# An antibody Fv against a KTSC domain-containing protein

A loop methionine, surrounded by the antibody's light chain, marks this site on a KTSC domain-containing protein from Bacteroidota. An acidic strand lies to one side and an arginine-bearing helix to the other. All structures and binding effects here are computed, and none has been tested experimentally.

Target: MKRIIEYRKLFNVTREANLADLKKVYRNLVKEWHPDKFQDGDPKKEEAELKSQEIIEAYSFLVSISPETHALTKDEYTEVINTEMIEDFQYKGMALKITFQNGNVYEYFNVQPSVYNKMRSTPTLERFARRHILSSYTFRKVMNTKGDN

Starting Fv: VH: EVQLQESGPSLVKPSQTLSLTCSVTGDYIKRRRSSWIRKFPGNKLEYMGYIRASGGTYYHPSLKSRISITRDTSKNQYYLQLNSVTTEDTATYYCARSGGAYWGQGTSVTVSS VL: DIVLTQSPATLSVTPGDSVSLSCRASQSIDNYLHWYQQKSHESPRLLIKYASTLLSGIPSRFSGSGSGTDFTLSINSVETEDFGMYFCQQAFSRPFTFGGGTKLEIK

A model of the two together, with the target as the first chain:
Amino acid sequence: MKRIIEYRKLFNVTREANLADLKKVYRNLVKEWHPDKFQDGDPKKEEAELKSQEIIEAYSFLVSISPETHALTKDEYTEVINTEMIEDFQYKGMALKITFQNGNVYEYFNVQPSVYNKMRSTPTLERFARRHILSSYTFRKVMNTKGDN
Amino acid sequence: EVQLQESGPSLVKPSQTLSLTCSVTGDYIKRRRSSWIRKFPGNKLEYMGYIRASGGTYYHPSLKSRISITRDTSKNQYYLQLNSVTTEDTATYYCARSGGAYWGQGTSVTVSS
Amino acid sequence: DIVLTQSPATLSVTPGDSVSLSCRASQSIDNYLHWYQQKSHESPRLLIKYASTLLSGIPSRFSGSGSGTDFTLSINSVETEDFGMYFCQQAFSRPFTFGGGTKLEIK
């Protein structure tokens, strides 16, 4: 939740921004904060480098949760949620991370603790998730490069 | 190639604790769930429970008061502990992973005086 | 718990026959049904997952069908290495449960 709000504020966009809108804002922010505008040793260059990293991270994140990205990946997502068993799940800070047996990982935002507690206790885990989680929250596919253990 | 191997005692006395080890090679146990399944005399199979990659556990409700599944990721081993055994716990015990794609050879455990 | 009823308990056939093994669930389990083969002194071997998905390395003479409550494992032209026990297992609801098995034996 905080990441979504923070990144949308940085990009000055609402949830209605499409991928073209995000790309346009991204290009303008990268141009505005490009470290090459400043000489080495200038305090503004260090600030620009930190800001550029934040802009890149925000862009990647906002693209990943975009409805347009979900539409482009709908067939893959639909197959996974209807056919794959859940391998594992983790809950932290109102974010629920679900790992499916094919290796795909998705992160769901603003999931209430009561929903997570029911998820932990249900005998029909995959059906529960399909009914109450997998189509009910802002989410992203996690591109696993960090080692999730 | 993924390989699983059970080890532990073949004979346990009633009221004691059954402790088994599954040693895993060719894959990391921290990446996928790890299960215990047993086969009773008469060919009845029971899914006892599992430990997930995150460390969370699931146990069969009839065993929940006396079962523990744990792991040591540095040794790439996971464990079954079954407390207060009776003769009804006599079975072949299997470790299994990847949704049943990989099984150990099984270890026969008899609970008897 | 979901009960899986396998029939017949024993099926005696001659190599080359085609056979069907039945698994019936006490309630709908969608397609969350797996088939295992277990030969004497061996561990179970997963043949089919999700009712109809054949695992890599399993001969194409094996197939699975069904959804809901009624499931079938079919073997087209049984071979001598196919004799043994066959179990179904549901993965719809915890606890996961197994059927009682069908013994496929030589006539």

Numbering is sequential along each chain. Binder residues are labelled heavy or light, and all others are the target's. Initially, light Y32, Y50, A91 and F96 surround the methionine, M85, while the heavy chain engages E87 and D88.

## The arginine helix and the strand beside M85

The first candidate changes A to P at heavy position 53 and F to G at light position 92. The alanine grazes D88, and the phenylalanine rests against T124 and R127. Together the substitutions enhance predicted affinity, and this becomes the working design. The proline lies against E87 and D88, while the glycine only brushes P123 and T124. Light S28 gains a hydrogen bond to R127, and light Y50 one to E84. Proline may steady its loop, but neither change can be credited alone.

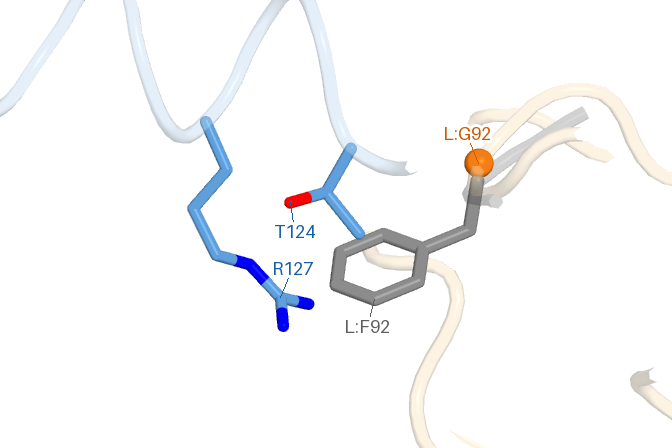
F to G at light 92 near T124 and R127, with the old side chain gray, the new one orange and target residues blue. Only one of the repeated predictions is pictured each time, with dashes for its possible hydrogen bonds; the text counts only contacts that most of the models share.

The next candidate changes R to L at heavy 33, S to Q at heavy 54 and D to Q at light 30. The arginine hydrogen-bonds to the backbone of I86 and E87, the serine bonds to D88 and touches Q90, and the aspartate pairs with R127 and R130. Predicted binding moves sharply downward. No reliable placement emerges; disturbing polar contacts on both sides of the site at once may be responsible.

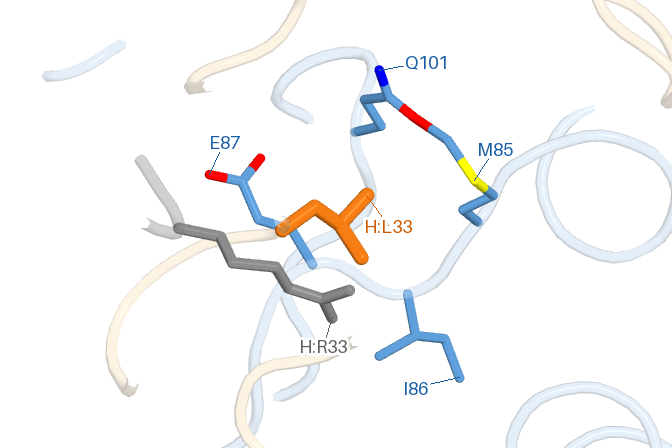
R to L at heavy 33, with M85, I86, E87 and Q101.

Another changes P to S at heavy 53, which lies against E87 and D88, and Y to P at light 32, which contacts M85 and E126 and hydrogen-bonds to R130. The model suggests affinity is left far lower than before. The binder's position is uncertain. Proline cannot supply tyrosine's ring or hydroxyl, a plausible cause, though the serine may contribute.

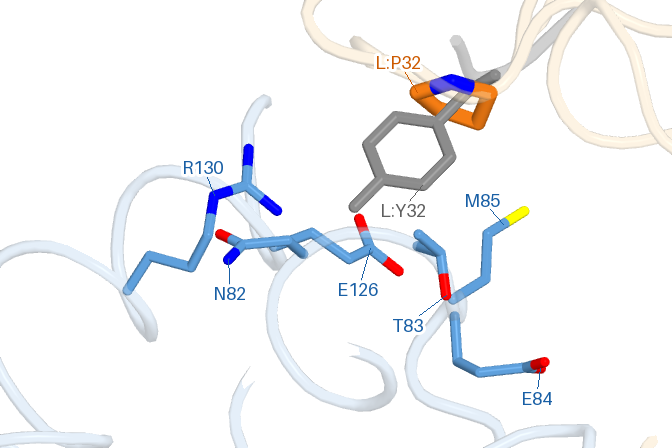
Y to P at light 32, with N82, T83, E84, M85, E126 and R130.

Next comes G to E at light 92, where glycine skims P123 and T124. With this in place, the binder is expected to bind much more weakly. The glutamate forms a salt bridge with R127, but the hydrogen bonds from light S28 and Y50 disappear, as does one from heavy R33 to the E87 backbone. The new charge pair apparently does not repay the disturbance around it.

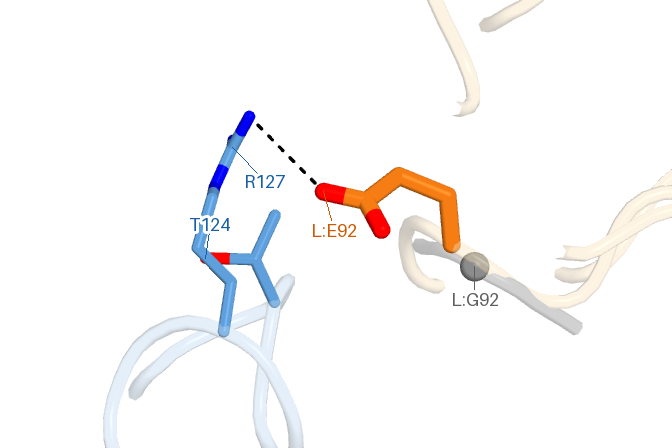
G to E at light 92, with T124 and R127.

The following candidate changes G to R at that same lightly engaged position, plus D to E at light 30, the partner of R127 and R130. The substitutions reduce predicted affinity. Light R92 brings its positive charge close to R127, light E30 pairs only with R130, and the light S28 and Y50 bonds again vanish. Repulsion is a reasonable suspect, though the changes are not separated.

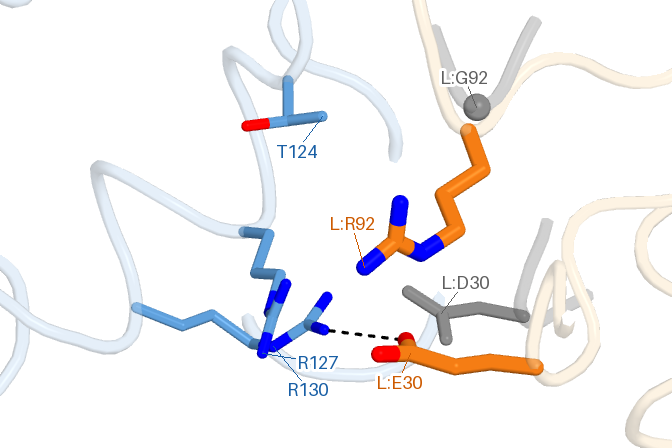
G to R at light 92 and D to E at light 30, with T124, R127 and R130.

## The heavy chain along E87 and D88

In the heavy chain, one candidate changes Y to T at position 28, R to N at 52 and P to H at 53. The tyrosine has no lasting target contact, the arginine pairs with D88 and leans on F89, and the proline meets E87 and D88. The computed direction for binding is steeply downward. The model finds no dependable arrangement. Losing the D88 salt bridge could explain this, but the other changes may share the blame.

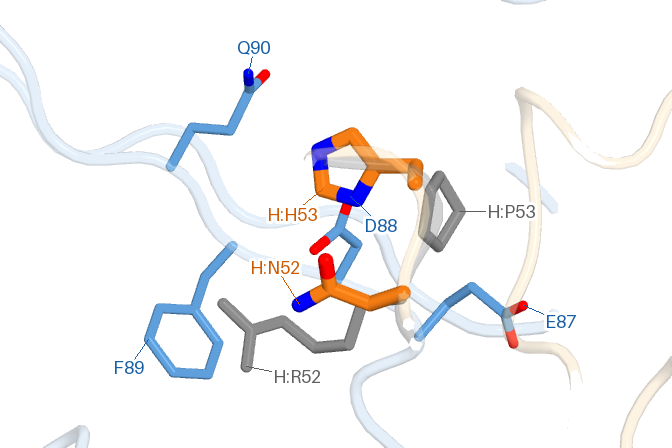
P to H at heavy 53 and R to N at heavy 52, laid onto the earlier design's pose, with E87, D88, F89 and Q90.

Then P to R at heavy 53 alone replaces the ring beside E87 and D88. The model puts affinity far lower than before. The arginine makes a backbone hydrogen bond to D88 and touches D88 and T99, with no salt bridge despite the nearby acids. These contacts do not explain so large a drop.

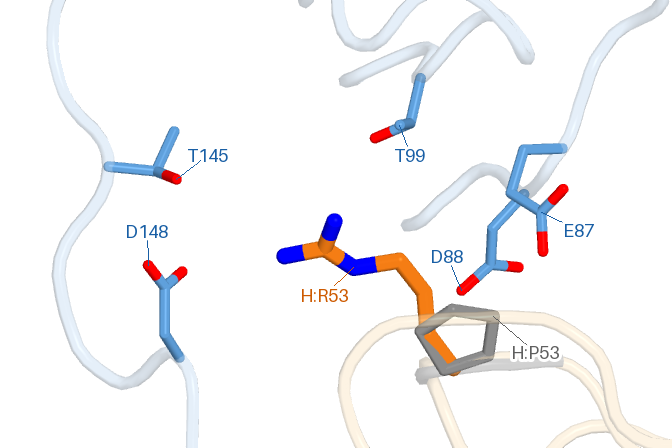
P to R at heavy 53, with E87, D88, T99, T145 and D148.

R to A at heavy 33 removes the side chain that bonds to the I86 and E87 backbone. The binder is now predicted to bind better, and this becomes the working design. Alanine keeps the main-chain hydrogen bond to E87, and neighbouring heavy R32 gains a salt bridge with that glutamate. The smaller residue may let its neighbour settle. Losing this arginine is therefore unlikely, by itself, to explain the earlier candidate containing leucine.

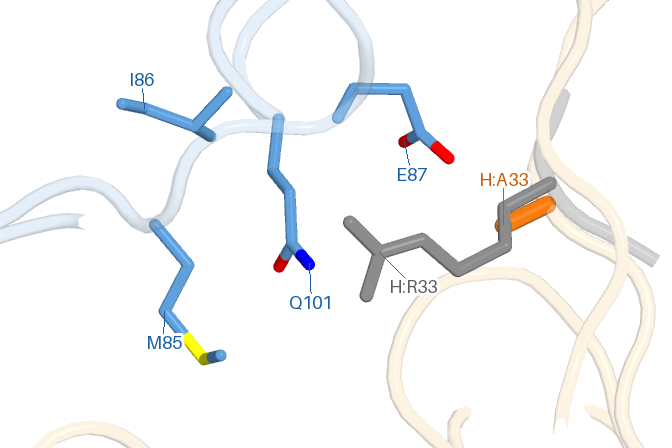
R to A at heavy 33, with M85, I86, E87 and Q101.

G to I at heavy 56 alters a residue with no sustained target contact. The substitution is neutral for predicted affinity and is not kept. Isoleucine also stays clear of the target, which probably explains the indifference, although heavy S54 loses touch with Q90.

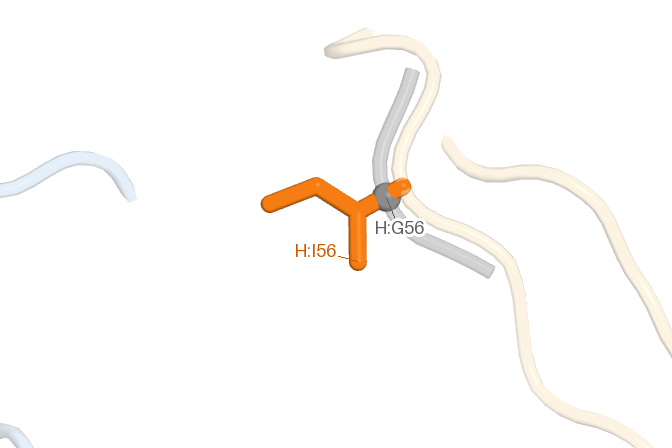
G to I at heavy 56, with no target residue close enough to draw.

## Around M85 and the flanking helices

The next candidate changes G to F at heavy 99, T to K at light 53 and G to Y at light 92. Heavy G99 grazes Q101, light T53 has no steady partner, and light G92 skims P123 and T124. Predicted binding moves upward, and all three changes enter the working design.

Heavy F99 lies against M85 and E87. Light K53 pairs with E79 and touches T83. Light Y92 rests on T124 and R127 and hydrogen-bonds to the latter, suggesting that an uncharged ring suits this spot better than either charge tried. Heavy S98 gains bonds to E87 and Q101, while light D30 loses R130 and heavy P53 loses E87. Added burial and complementary charge plausibly help, but the credit cannot be divided.

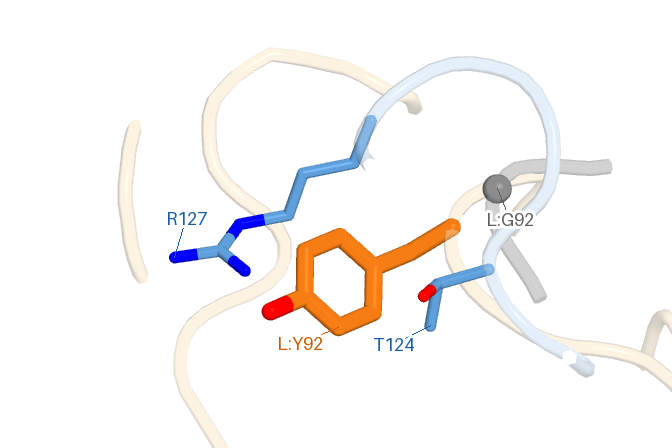
G to Y at light 92, with T124 and R127.

## The rim of the site

One candidate changes A to L at heavy 101, which has no steady contact, and D to E at light 30, now paired with R127. The model leaves affinity about where it was, so the working design stands. Leucine finds no partner and glutamate keeps the salt bridge, suggesting that either acid can reach.

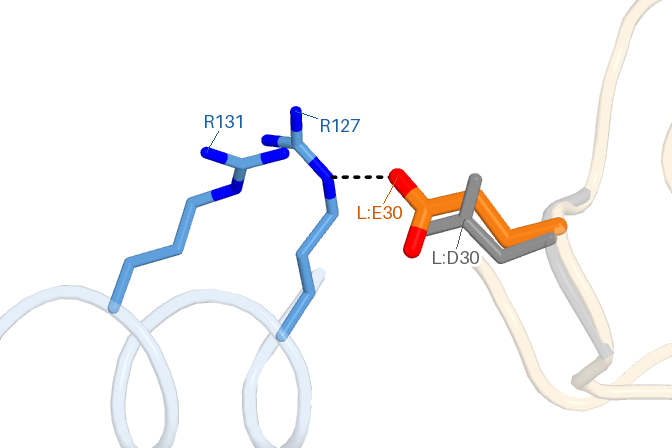
D to E at light 30, with R127 and R131.

Another combines I to V at heavy 29, also out of steady contact, with D to E at light 30, the R127 partner. The binder is expected to bind about the same, and neither change is kept. Valine stays off the target and the salt bridge persists. In hindsight, this tolerance points toward light R92 as the earlier liability, though that was on a different background.

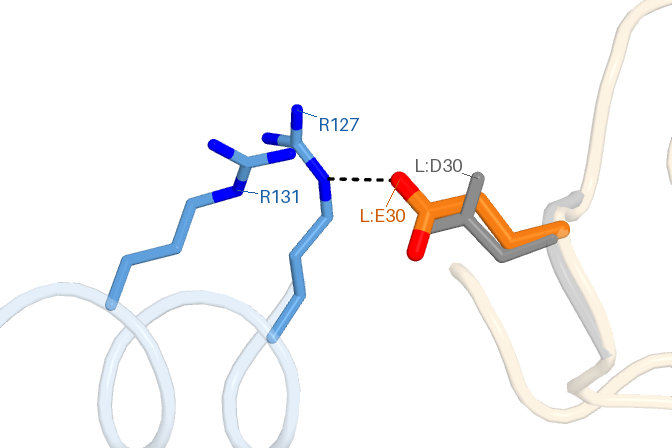
D to E at light 30 beside R127 and R131, in the candidate with valine at heavy 29.

P to E at heavy 53 replaces the ring resting on D88. The substitution is neutral for computed affinity and is not adopted. Glutamate only brushes D88, while heavy R52 gains hydrogen bonds to the I86 and E87 backbone, perhaps compensating. Proline thus appears dispensable here, and charge alone cannot explain why an acid is tolerated beside D88 when arginine was not.

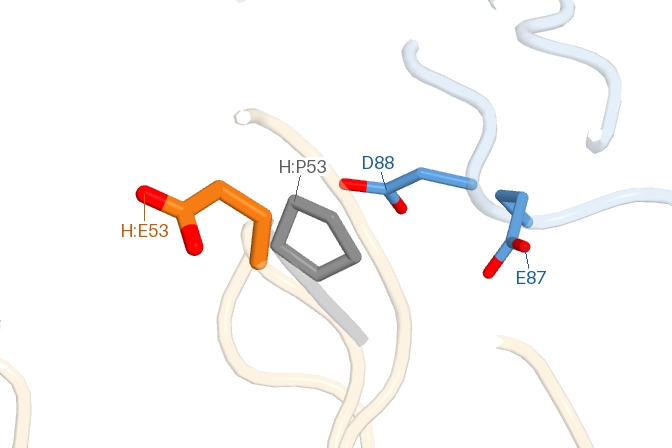
P to E at heavy 53, with E87 and D88.

G to I at heavy 56 returns on the current working design, where glycine still lacks a steady contact. Predicted binding moves in no clear direction, and glycine stays. This time isoleucine reaches F89 and heavy R52 gains the same backbone bonds, but light R94 loses L125. The gains and loss may cancel.

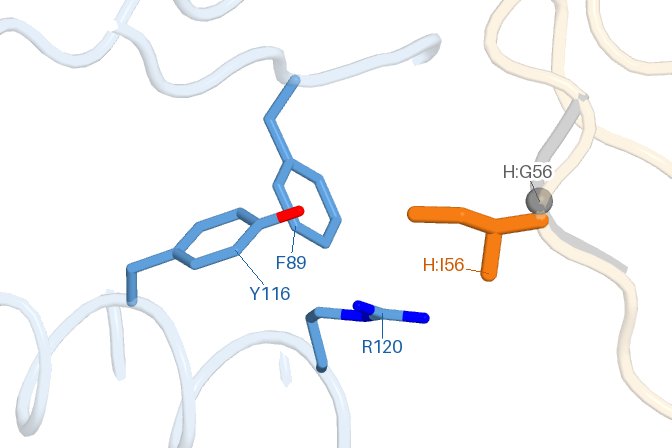
G to I at heavy 56, with F89, Y116 and R120.

A to L at heavy 101, on its own, enlarges a residue with no regular target partner. The model suggests affinity remains where it was, and alanine stays. Leucine likewise makes no lasting contact, probably leaving little to gain, and heavy R52 slips off F89.

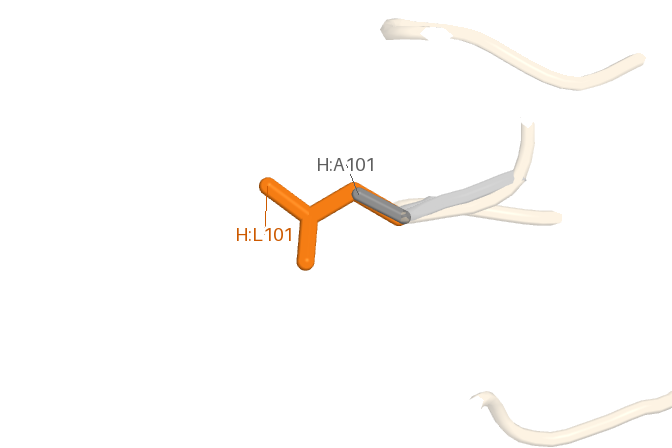
A to L at heavy 101, with no target residue close enough to draw.

## What the target favors

The best design carries heavy A33, P53 and F99 with light K53 and Y92. Its modelled interface is confident, and it is predicted to bind far better than the start.

Final Fv: VH: EVQLQESGPSLVKPSQTLSLTCSVTGDYIKRRASSWIRKFPGNKLEYMGYIRPSGGTYYHPSLKSRISITRDTSKNQYYLQLNSVTTEDTATYYCARSFGAYWGQGTSVTVSS VL: DIVLTQSPATLSVTPGDSVSLSCRASQSIDNYLHWYQQKSHESPRLLIKYASKLLSGIPSRFSGSGSGTDFTLSINSVETEDFGMYFCQQAYSRPFTFGGGTKLEIK

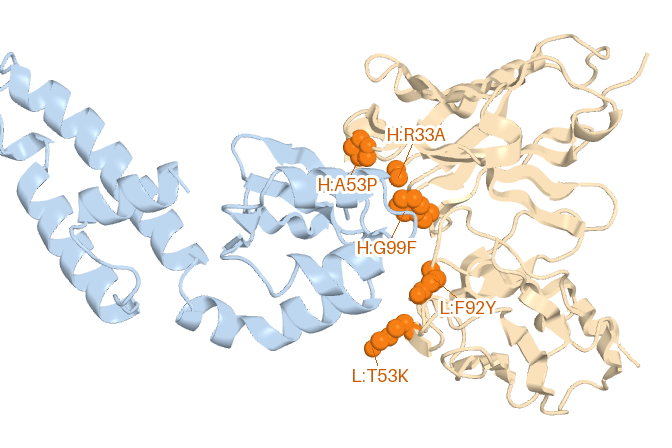
The whole final complex, with the target pale blue, the binder pale orange and side chains that differ from the start as orange spheres.

The predictions favor surrounding M85 with aromatic and small nonpolar residues: heavy F99 and light Y50, A91 and F96. They favor positive partners for the target's acids, with heavy R32 at E87, heavy R52 at D88, light K53 at E79, light K49 at E84 and light R94 at E126, although none of these pairs is tested in isolation. Along the strand, alanine suffices for the backbone bond at heavy 33, and serines at heavy 54 and 98 add hydrogen bonds. Around R127, the favored arrangement has tyrosines at light 32 and 92 and either acid at light 30.

The predictions argue against glutamate, and probably arginine, at light 92, and against arginine at heavy 53. Replacing heavy R52, heavy S54 or light Y32 looks risky, though each is changed only alongside others. Extra hydrophobic bulk at heavy 56 or 101 brings no predicted benefit.